Interviewer: The target is sporulation initiation phosphotransferase F from Pirellulales: MCDSLLIVDDDPDQLDILSRIFPRSDYHVVAVNHPRRALEAASSQQFQVALLDLSLPDMDGMELMQRLQRTQDSLQVIILSGYDYPSSNAKADGAFAVLTKPCSLALLKATVTRALERKVVVSMS

The starting nanobody, numbered sequentially, is: EVQLVESGGGLVQAGESLRLSCAASGSISDIFSMGWYRQPPGKQREGVAAIYRSGYTHYAESVKGRFAISKANAKNTVYLQMNSLRPEDTAVYYCKVTLSDGDYWGQGTQVTVSS

Here is the predicted structure of the unmutated complex.
């Protein structure tokens, strides 16, 4: 059974690259270019990991993460950001990890693998 | 039911400052984020600034260094300090609050910056 991966990025070149590095033999990949389409996909299937660009039209990637996790509470989210977003803040806001663009494809794949190991982060503050 | 009350808009001259506020009232669950969007005349609504639960702030490139978002958690209130205003900042400004149970929008407040 393949793990399901949601990818959301409004840059078509970035979306194409991200879709290709996760082969269909290992992943069921849904790649969309708009947060509305991500919400539609999540209404019809479950995802284990989501890669969300922070800069998206109409709602940012953190707002999208919150919306997705509202109905898929085990979803692990990796945020892709064009500038610094401290890891401690991102984790406190509900992300598994944040990666600053540009990042290597190897780091991205390793981070997805770690997220699939389903480490639950519980904030007890 | 959640209600958002925006205030602080108005007409100012270029280079001046305004401070917007937005108070959330009603059945307030955990607040995930609070923020501001704006709709310039004849254009699509765009994000201006957001502050997340952790305190991290995010700004549109066009307002970085001029605008500052802050919150008062005890009052469920978000503020937008707008300094060095320009005519292109003219827009209807909307407060948005994202809670665990839904997203809520204010009705908007007009900001007009004359040259």
């Amino acid at each position: 059974m393949c793990d399901s991966l949601l990818i959301v990025d409004d840059d078509p070149d970035q979306l194409d690259i991200l879709s290709r590095i996760f082969p269909r033999s290992d992943y069921h990949v849904v790649a969309v270019n708009h947060p509305r389409r991500a919400l539609e996909a999540a209404s019809s299937q479950q995802f284990q990991v989501a890669l969300l660009d922070l800069s998206l039209p109409d709602m940012d990637g953190m707002e999208l993460m919150q919306r997705l996790q509202r109905t898929q509470d085990s979803l692990q989210v990796i945020i892709l950001s064009g500038y610094d977003y401290p890891s401690s803040n991102a984790k406190a806001d509900g992300a598994f990890a944040v990666l600053t663009k540009p990042c290597s494809l190897a780091l991205l794949k390793a981070t997805v693998t770690r997220a699939l190991e389903r480490k639950v982060v519980v904030s007890m503050s | 039911e959640v209600q958002l009350v925006e205030s602080g808009g108005g007409l100012v001259q270029a280079g001046e400052s305004l401070r917007l506020s937005c108070a959330a009232s009603g059945s307030i669950s955990d607040i995930f984020s609070m923020g501001w969007y704006r709709q310039p005349p004849g254009k699509q609504r765009e994000g201006v600034a957001a502050i997340y639960r952790s305190g991290y702030t995010h700004y549109a490139e066009s307002v970085k260094g001029r605008f500052a978002i802050s919150k008062a958690n005890a009052k469920n209130t978000v503020y937008l300090q707008m300094n060095s205003l320009r005519p292109e900042d003219t827009a209807v400004y909307y407060c948005k609050v994202t809670l665990s149970d839904g997203d809520y929008w204010g009705q908007g407040t007009q900001v007009t910056v004359s040259s």

Designer: All structures and binding changes here are computed predictions, not observations.

Interviewer: Does swapping the binder's Y to R at position 52 and S to K at position 54 outperform the starting design?

Designer: No, it is predicted to underperform badly, with no reliable pose. In CDR2, Y52 hydrogen-bonds to target D60 and rests against M62, while S54 hydrogen-bonds to target N89 and D93. Long, charged replacements may fit poorly, but either swap could be responsible.

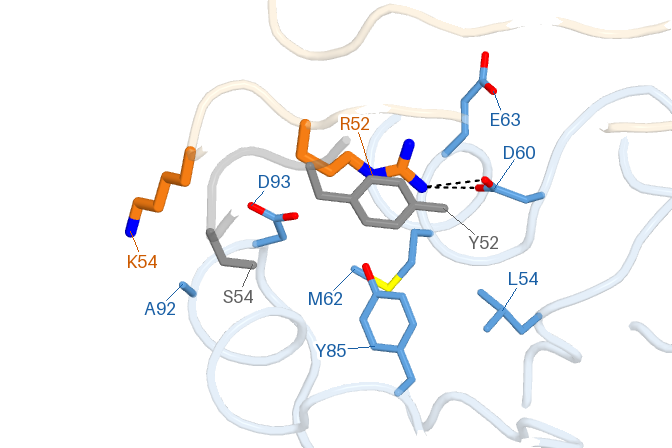
Binder Y52R and S54K near target D60, M62 and D93, with old side chains gray, new ones orange and target residues blue. Here and below, any dashes link polar atoms that lie close in one sampled model; a bond that most other predictions lack is treated as absent in the text.

Interviewer: Is F to I at position 32 harmful or helpful?

Designer: Very harmful, the model suggests. This CDR1 ring lies against M62, M65 and Q66 on a target helix. Isoleucine is also hydrophobic but yields no convincing complex, so shape probably matters.

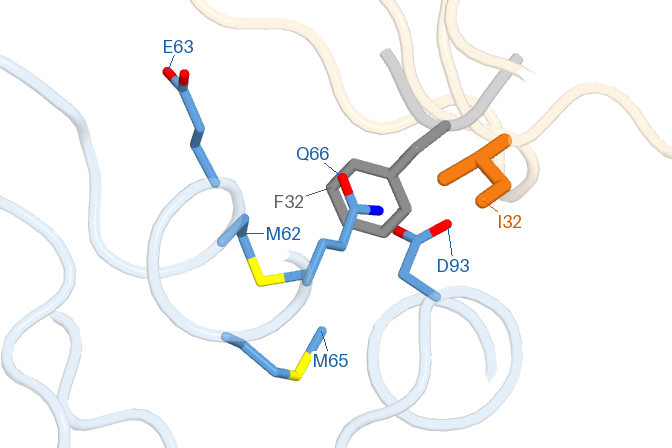
Binder F32I near target M62, M65 and Q66.

Interviewer: Is H to A at position 58 an improvement?

Designer: No, it's a large predicted step backward. H58 in CDR2 leans on target Y83. A methyl group presumably cannot replace that ring-to-ring contact, and the pose becomes uncertain.

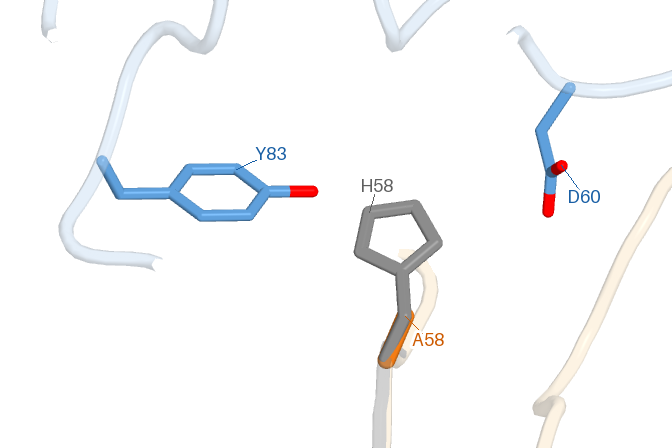
Binder H58A, overlaid on the earlier pose, near target D60 and Y83.

Interviewer: After S to D at position 100, does the nanobody bind more or less avidly?

Designer: More avidly, by prediction, so this becomes the running best. In CDR3, the backbone of S100 hydrogen-bonds to target R70. D100 keeps that bond, and both its backbone and that of neighbouring L99 now reach target Q66. A negative charge may suit this arginine-bearing helix, although D100 forms no salt bridge.

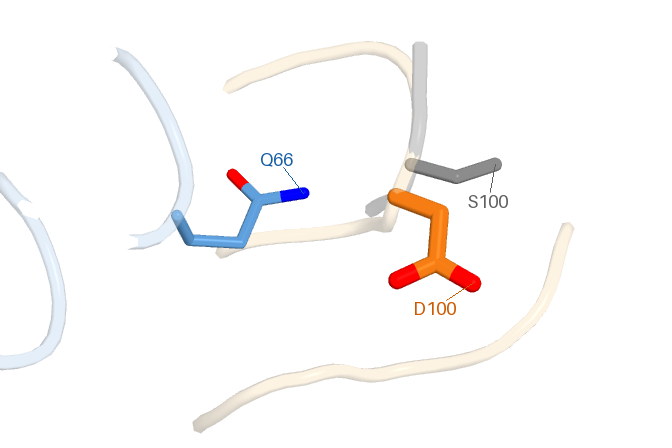
Binder S100D near target Q66.

Interviewer: Is binding preserved with F to H at position 32 and S to A at position 54?

Designer: No, predicted binding falls sharply, without a dependable pose. Histidine puts a smaller, polar ring against target M62 and M65, and alanine removes the hydroxyl that bonds to target N89 and D93. Either could hurt.

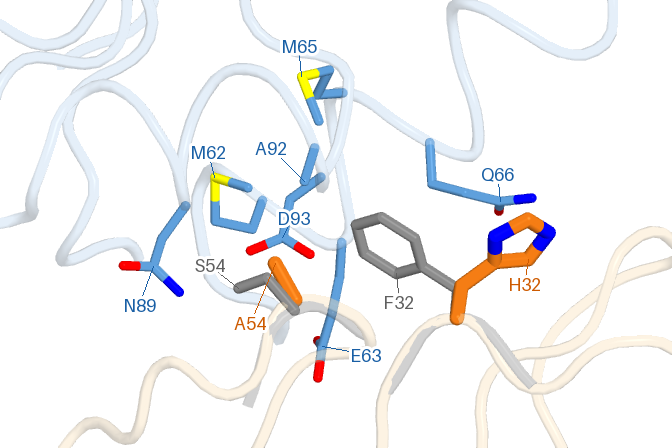
Binder F32H and S54A, overlaid on the earlier pose, near target M62, M65, N89 and D93.

Interviewer: Does Y to M at position 59, with T to S at position 98, outperform the running best?

Designer: No, it is expected to underperform. Binder Y59 only grazes target Y83, and T98 brushes target E63, Q66 and R70. Neither replacement holds a lasting contact, and binder D100 loses its bond to Q66. These peripheral residues may support their loops.

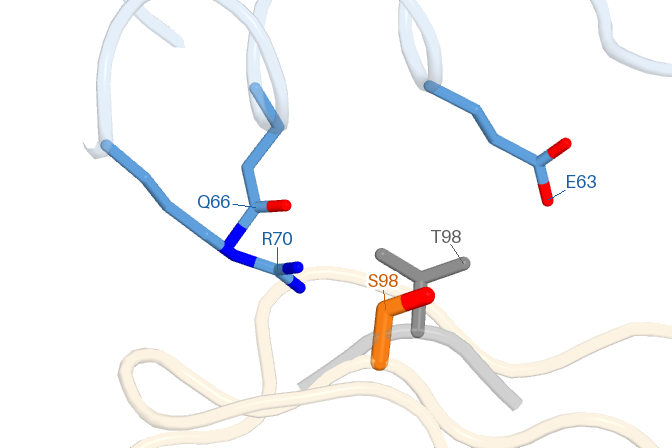
Binder T98S near target E63, Q66 and R70.

Interviewer: Does F to G at position 32 harm or help?

Designer: It does major harm in the model, leaving no credible pose. Glycine removes the whole side chain covering target M62, M65, Q66 and D93, and may also loosen CDR1.

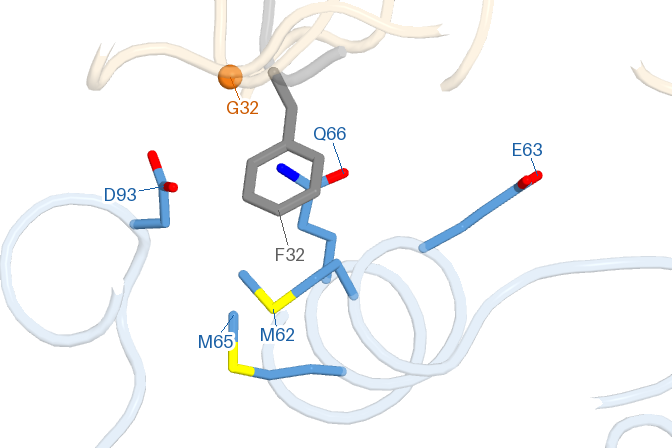
Binder F32G near target M62, M65, Q66 and D93.

Interviewer: Is Y to R at position 56 an improvement?

Designer: No, it's a big computed setback. Y56 in CDR2 hydrogen-bonds to the backbone of target D84 and lies along Y85, P86 and N89. A long, charged side chain may be awkward there, though no trustworthy pose remains to show why.

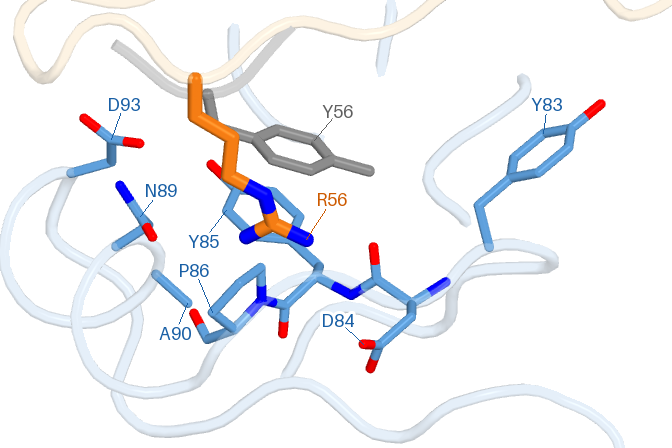
Binder Y56R, overlaid on the earlier pose, near target D84, Y85, P86 and N89.

Interviewer: With Y to F at position 52 and D to P at position 103, is binding more or less avid?

Designer: Far less avid, the model predicts, and the pose is uncertain. Phenylalanine lacks the hydroxyl for target D60. Proline cannot make D103's salt bridges to target R67 and R70, and it constrains CDR3. Their effects can't be separated.

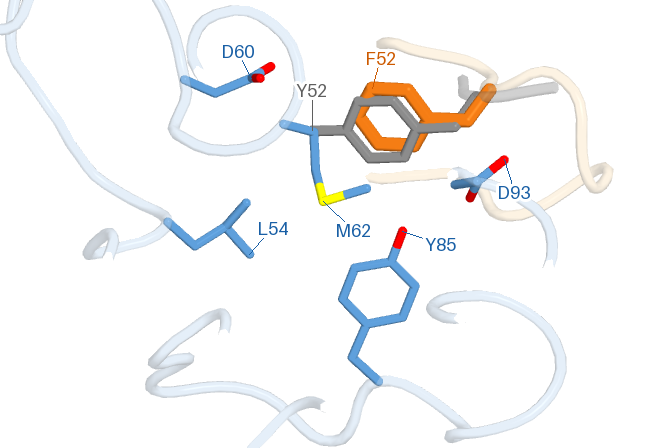
Binder Y52F near target D60, M62 and Y85.

Interviewer: Is binding preserved with T to L at position 57?

Designer: Preserved and improved, by prediction, so this joins D100 in the running best. Neither residue steadily touches the target. Elsewhere, binder E61 gains packing and a backbone hydrogen bond with target Y83, and binder K96 bonds to target D58's backbone. The effect looks indirect, perhaps through CDR2's positioning.

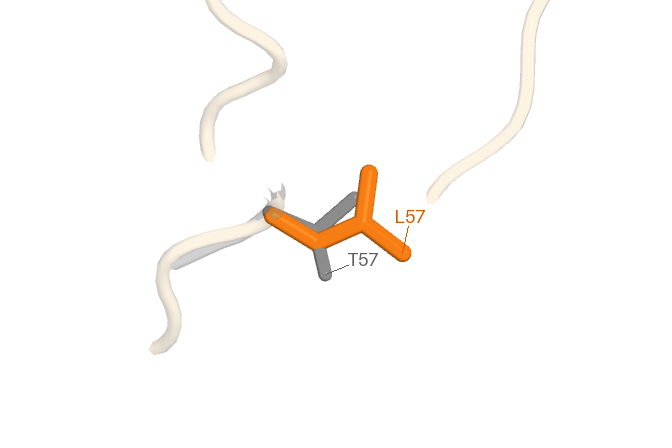
Binder T57L, with no target residue close enough to draw.

Interviewer: Does D to L at position 101 outperform the running best?

Designer: No, predicted performance is on par, so D101 stays. Both residues merely skim target R70, suggesting this CDR3 charge contributes little. Binder Q44 gains contact with target P57, while binder E61 loses a hydrogen bond to target Y83.

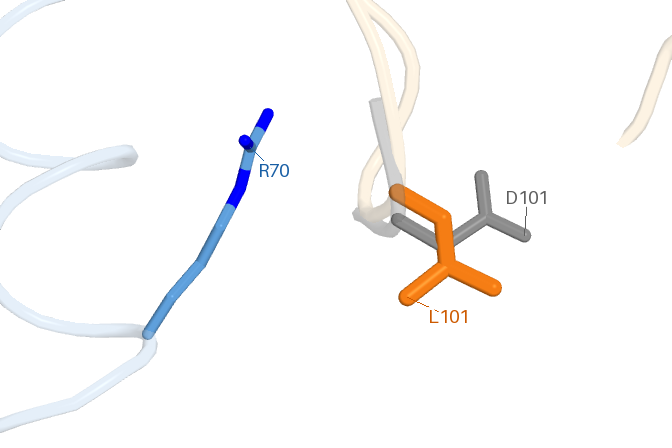
Binder D101L near target R70.

Interviewer: Is Y to W at position 56 harmful or helpful?

Designer: Neither, in the model, so it isn't kept. Tryptophan still covers target Y85, P86 and N89 and reaches L54, but gives up the bond to D84. Binder Y52 also loses contact with target Y85, and binder R53 its bond to target D93. Gains and losses may cancel.

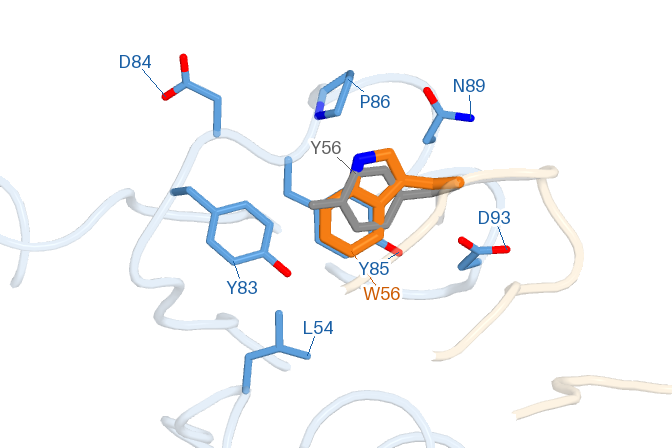
Binder Y56W near target L54, D84, Y85, P86 and N89.

Interviewer: Is F to Y at position 32, with D to S at position 100, an improvement?

Designer: No, it's a large predicted decline, with no settled pose. Serine reverses the earlier helpful swap beside target Q66 and R70, while tyrosine adds a hydroxyl near target M62 and M65. The starting design docks with S100, so suspicion falls on Y32, though it isn't isolated.

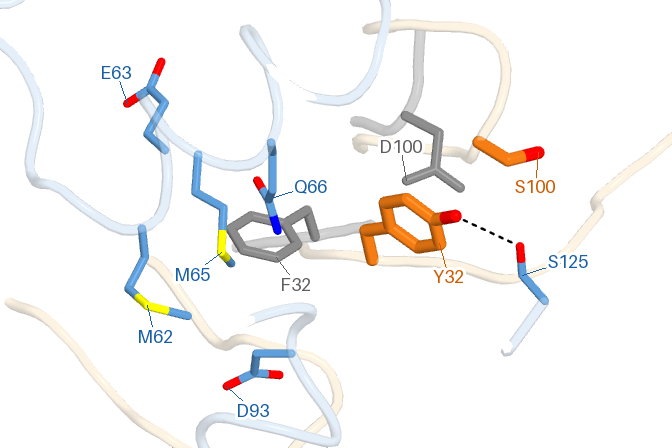
Binder F32Y and D100S, with target M62, M65, Q66 and D93.

Interviewer: After S to L at position 54 and L to Y at position 99, is binding more or less avid?

Designer: Much less avid, as computed, and no clear pose emerges. Leucine cannot supply serine's side-chain hydrogen bonds to target N89 and D93. Binder L99 bonds to target Q66 and R70 through its backbone, which a bulky ring might displace. Either could explain it.

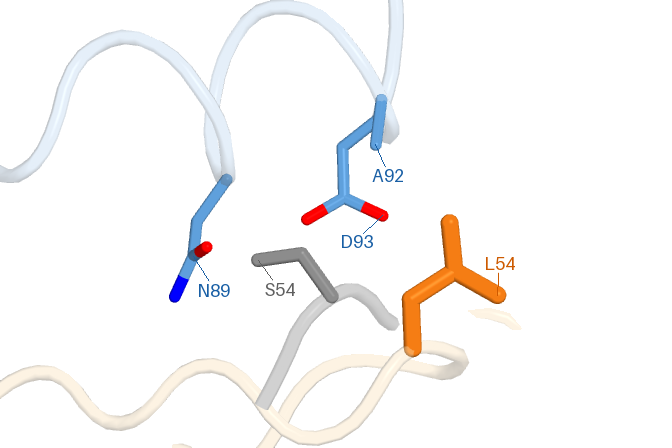
Binder S54L near target N89, A92 and D93.

Interviewer: Is binding preserved with Y to L at position 52?

Designer: No, it is predicted to drop steeply, with no reliable pose. Leucine has neither the hydroxyl for target D60 nor the flat ring that meets M62 and Y85. This swap stands alone, so the tyrosine itself appears important.

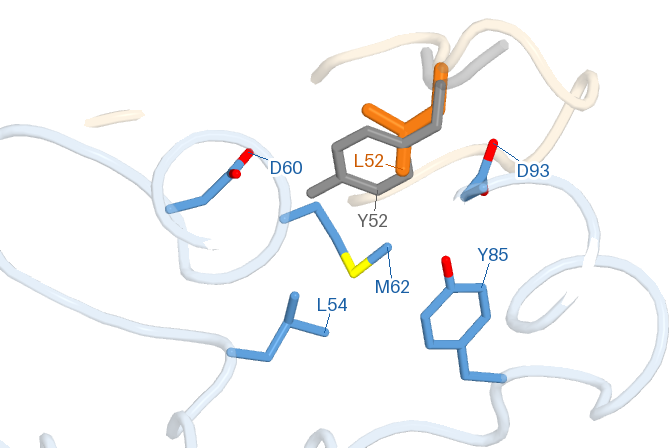
Binder Y52L near target D60, M62 and Y85.

Interviewer: Does D to E at position 100 outperform the running best?

Designer: No, they are level in the model, and D100 stays. Glutamate keeps the negative charge and the backbone bonds to target Q66 and R70, so the extra length seems unimportant.

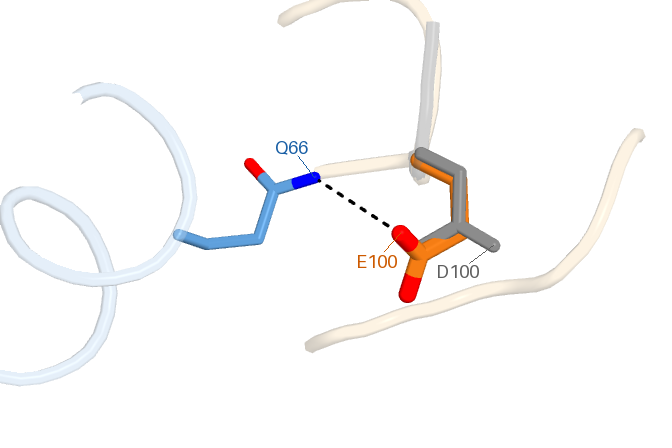
Binder D100E near target Q66.

Interviewer: Is Y to G at position 56, with T to V at position 98, harmful or helpful?

Designer: Very helpful, by prediction, and both enter the running best. G56 gives up the bond to target D84 and only brushes Y85 and N89. V98, with a methyl replacing threonine's hydroxyl, now presses against target E63. Binder S54 gains a hydrogen bond to target N89's backbone, and binder H58 gains one to target Y83. Some contacts go, including binder F32's with target M65 and the backbone bonds from binder R53 and E61.

Glycine may let CDR2 settle differently, and valine may pack better, but neither can be credited alone. Evidently position 56 can do without a ring, so arginine's earlier trouble probably comes from what it adds.

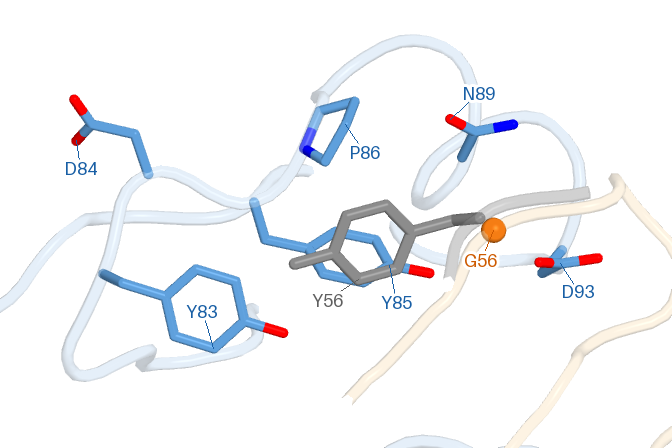
Binder Y56G near target D84, Y85, P86 and N89.

Interviewer: Is D to I at position 101 an improvement?

Designer: No, it's predicted to be on par and isn't kept. Like aspartate and leucine, isoleucine scarcely meets target R70, which fits a tolerant position at the interface's edge.

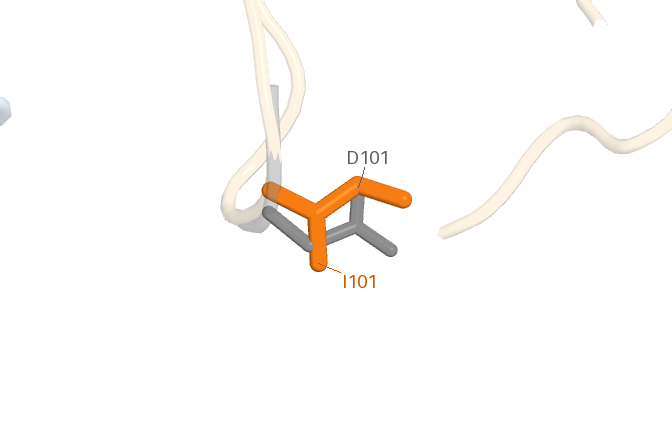
Binder D101I, with no target residue close enough to draw.

Interviewer: After L to S at position 99, is binding more or less avid?

Designer: Neither; modelled binding looks unchanged, so L99 stays. The position's backbone bond shifts from target Q66 to R70, and binder D100 picks up a bond to Q66. The leucine side chain seems dispensable.

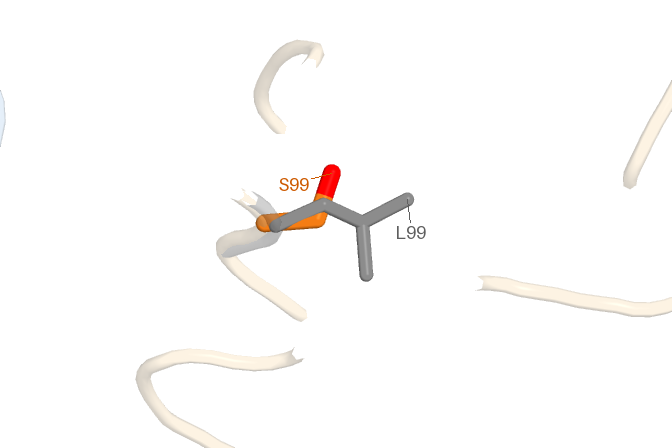
Binder L99S, with no target residue close enough to draw.

Interviewer: Which design comes out best overall?

Designer: The one carrying Y to G at position 56, T to L at 57, T to V at 98 and S to D at 100. It has a confidently modelled interface and is predicted to bind far better than the start.

Its sequence is: EVQLVESGGGLVQAGESLRLSCAASGSISDIFSMGWYRQPPGKQREGVAAIYRSGGLHYAESVKGRFAISKANAKNTVYLQMNSLRPEDTAVYYCKVVLDDGDYWGQGTQVTVSS

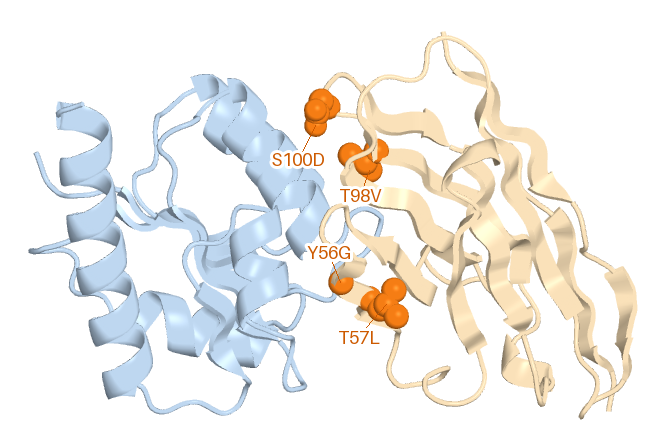
The final complex, with the target pale blue, the binder pale orange and side chains that differ from the start as orange spheres.

Interviewer: What does this target want from a binder?

Designer: The predictions favor keeping three binder rings: F32 against target M62 and Q66, Y52 at target D60, M62 and Y85, and H58 against target Y83. They also favor small, polar S54 beside target N89 and D93, although it is only ever changed alongside another residue.

In CDR3, they favor complementary charges: binder K96 pairs with target E63, and binder D103 with target R67 and R70. Either acidic residue suits binder position 100, which, like 99, bonds through its backbone. In the framework, Y37 hydrogen-bonds to target E63 and D60, while R45 and W105 meet target D58, though no variant probes those positions or K96.

The predicted gains come from around the binder's anchoring rings: D100, L57, and G56 together with V98. Position 101 tolerates hydrophobic swaps, and 99 accepts serine. The predictions argue against arginine at 56 and against trading any of those three rings for a smaller or aliphatic side chain.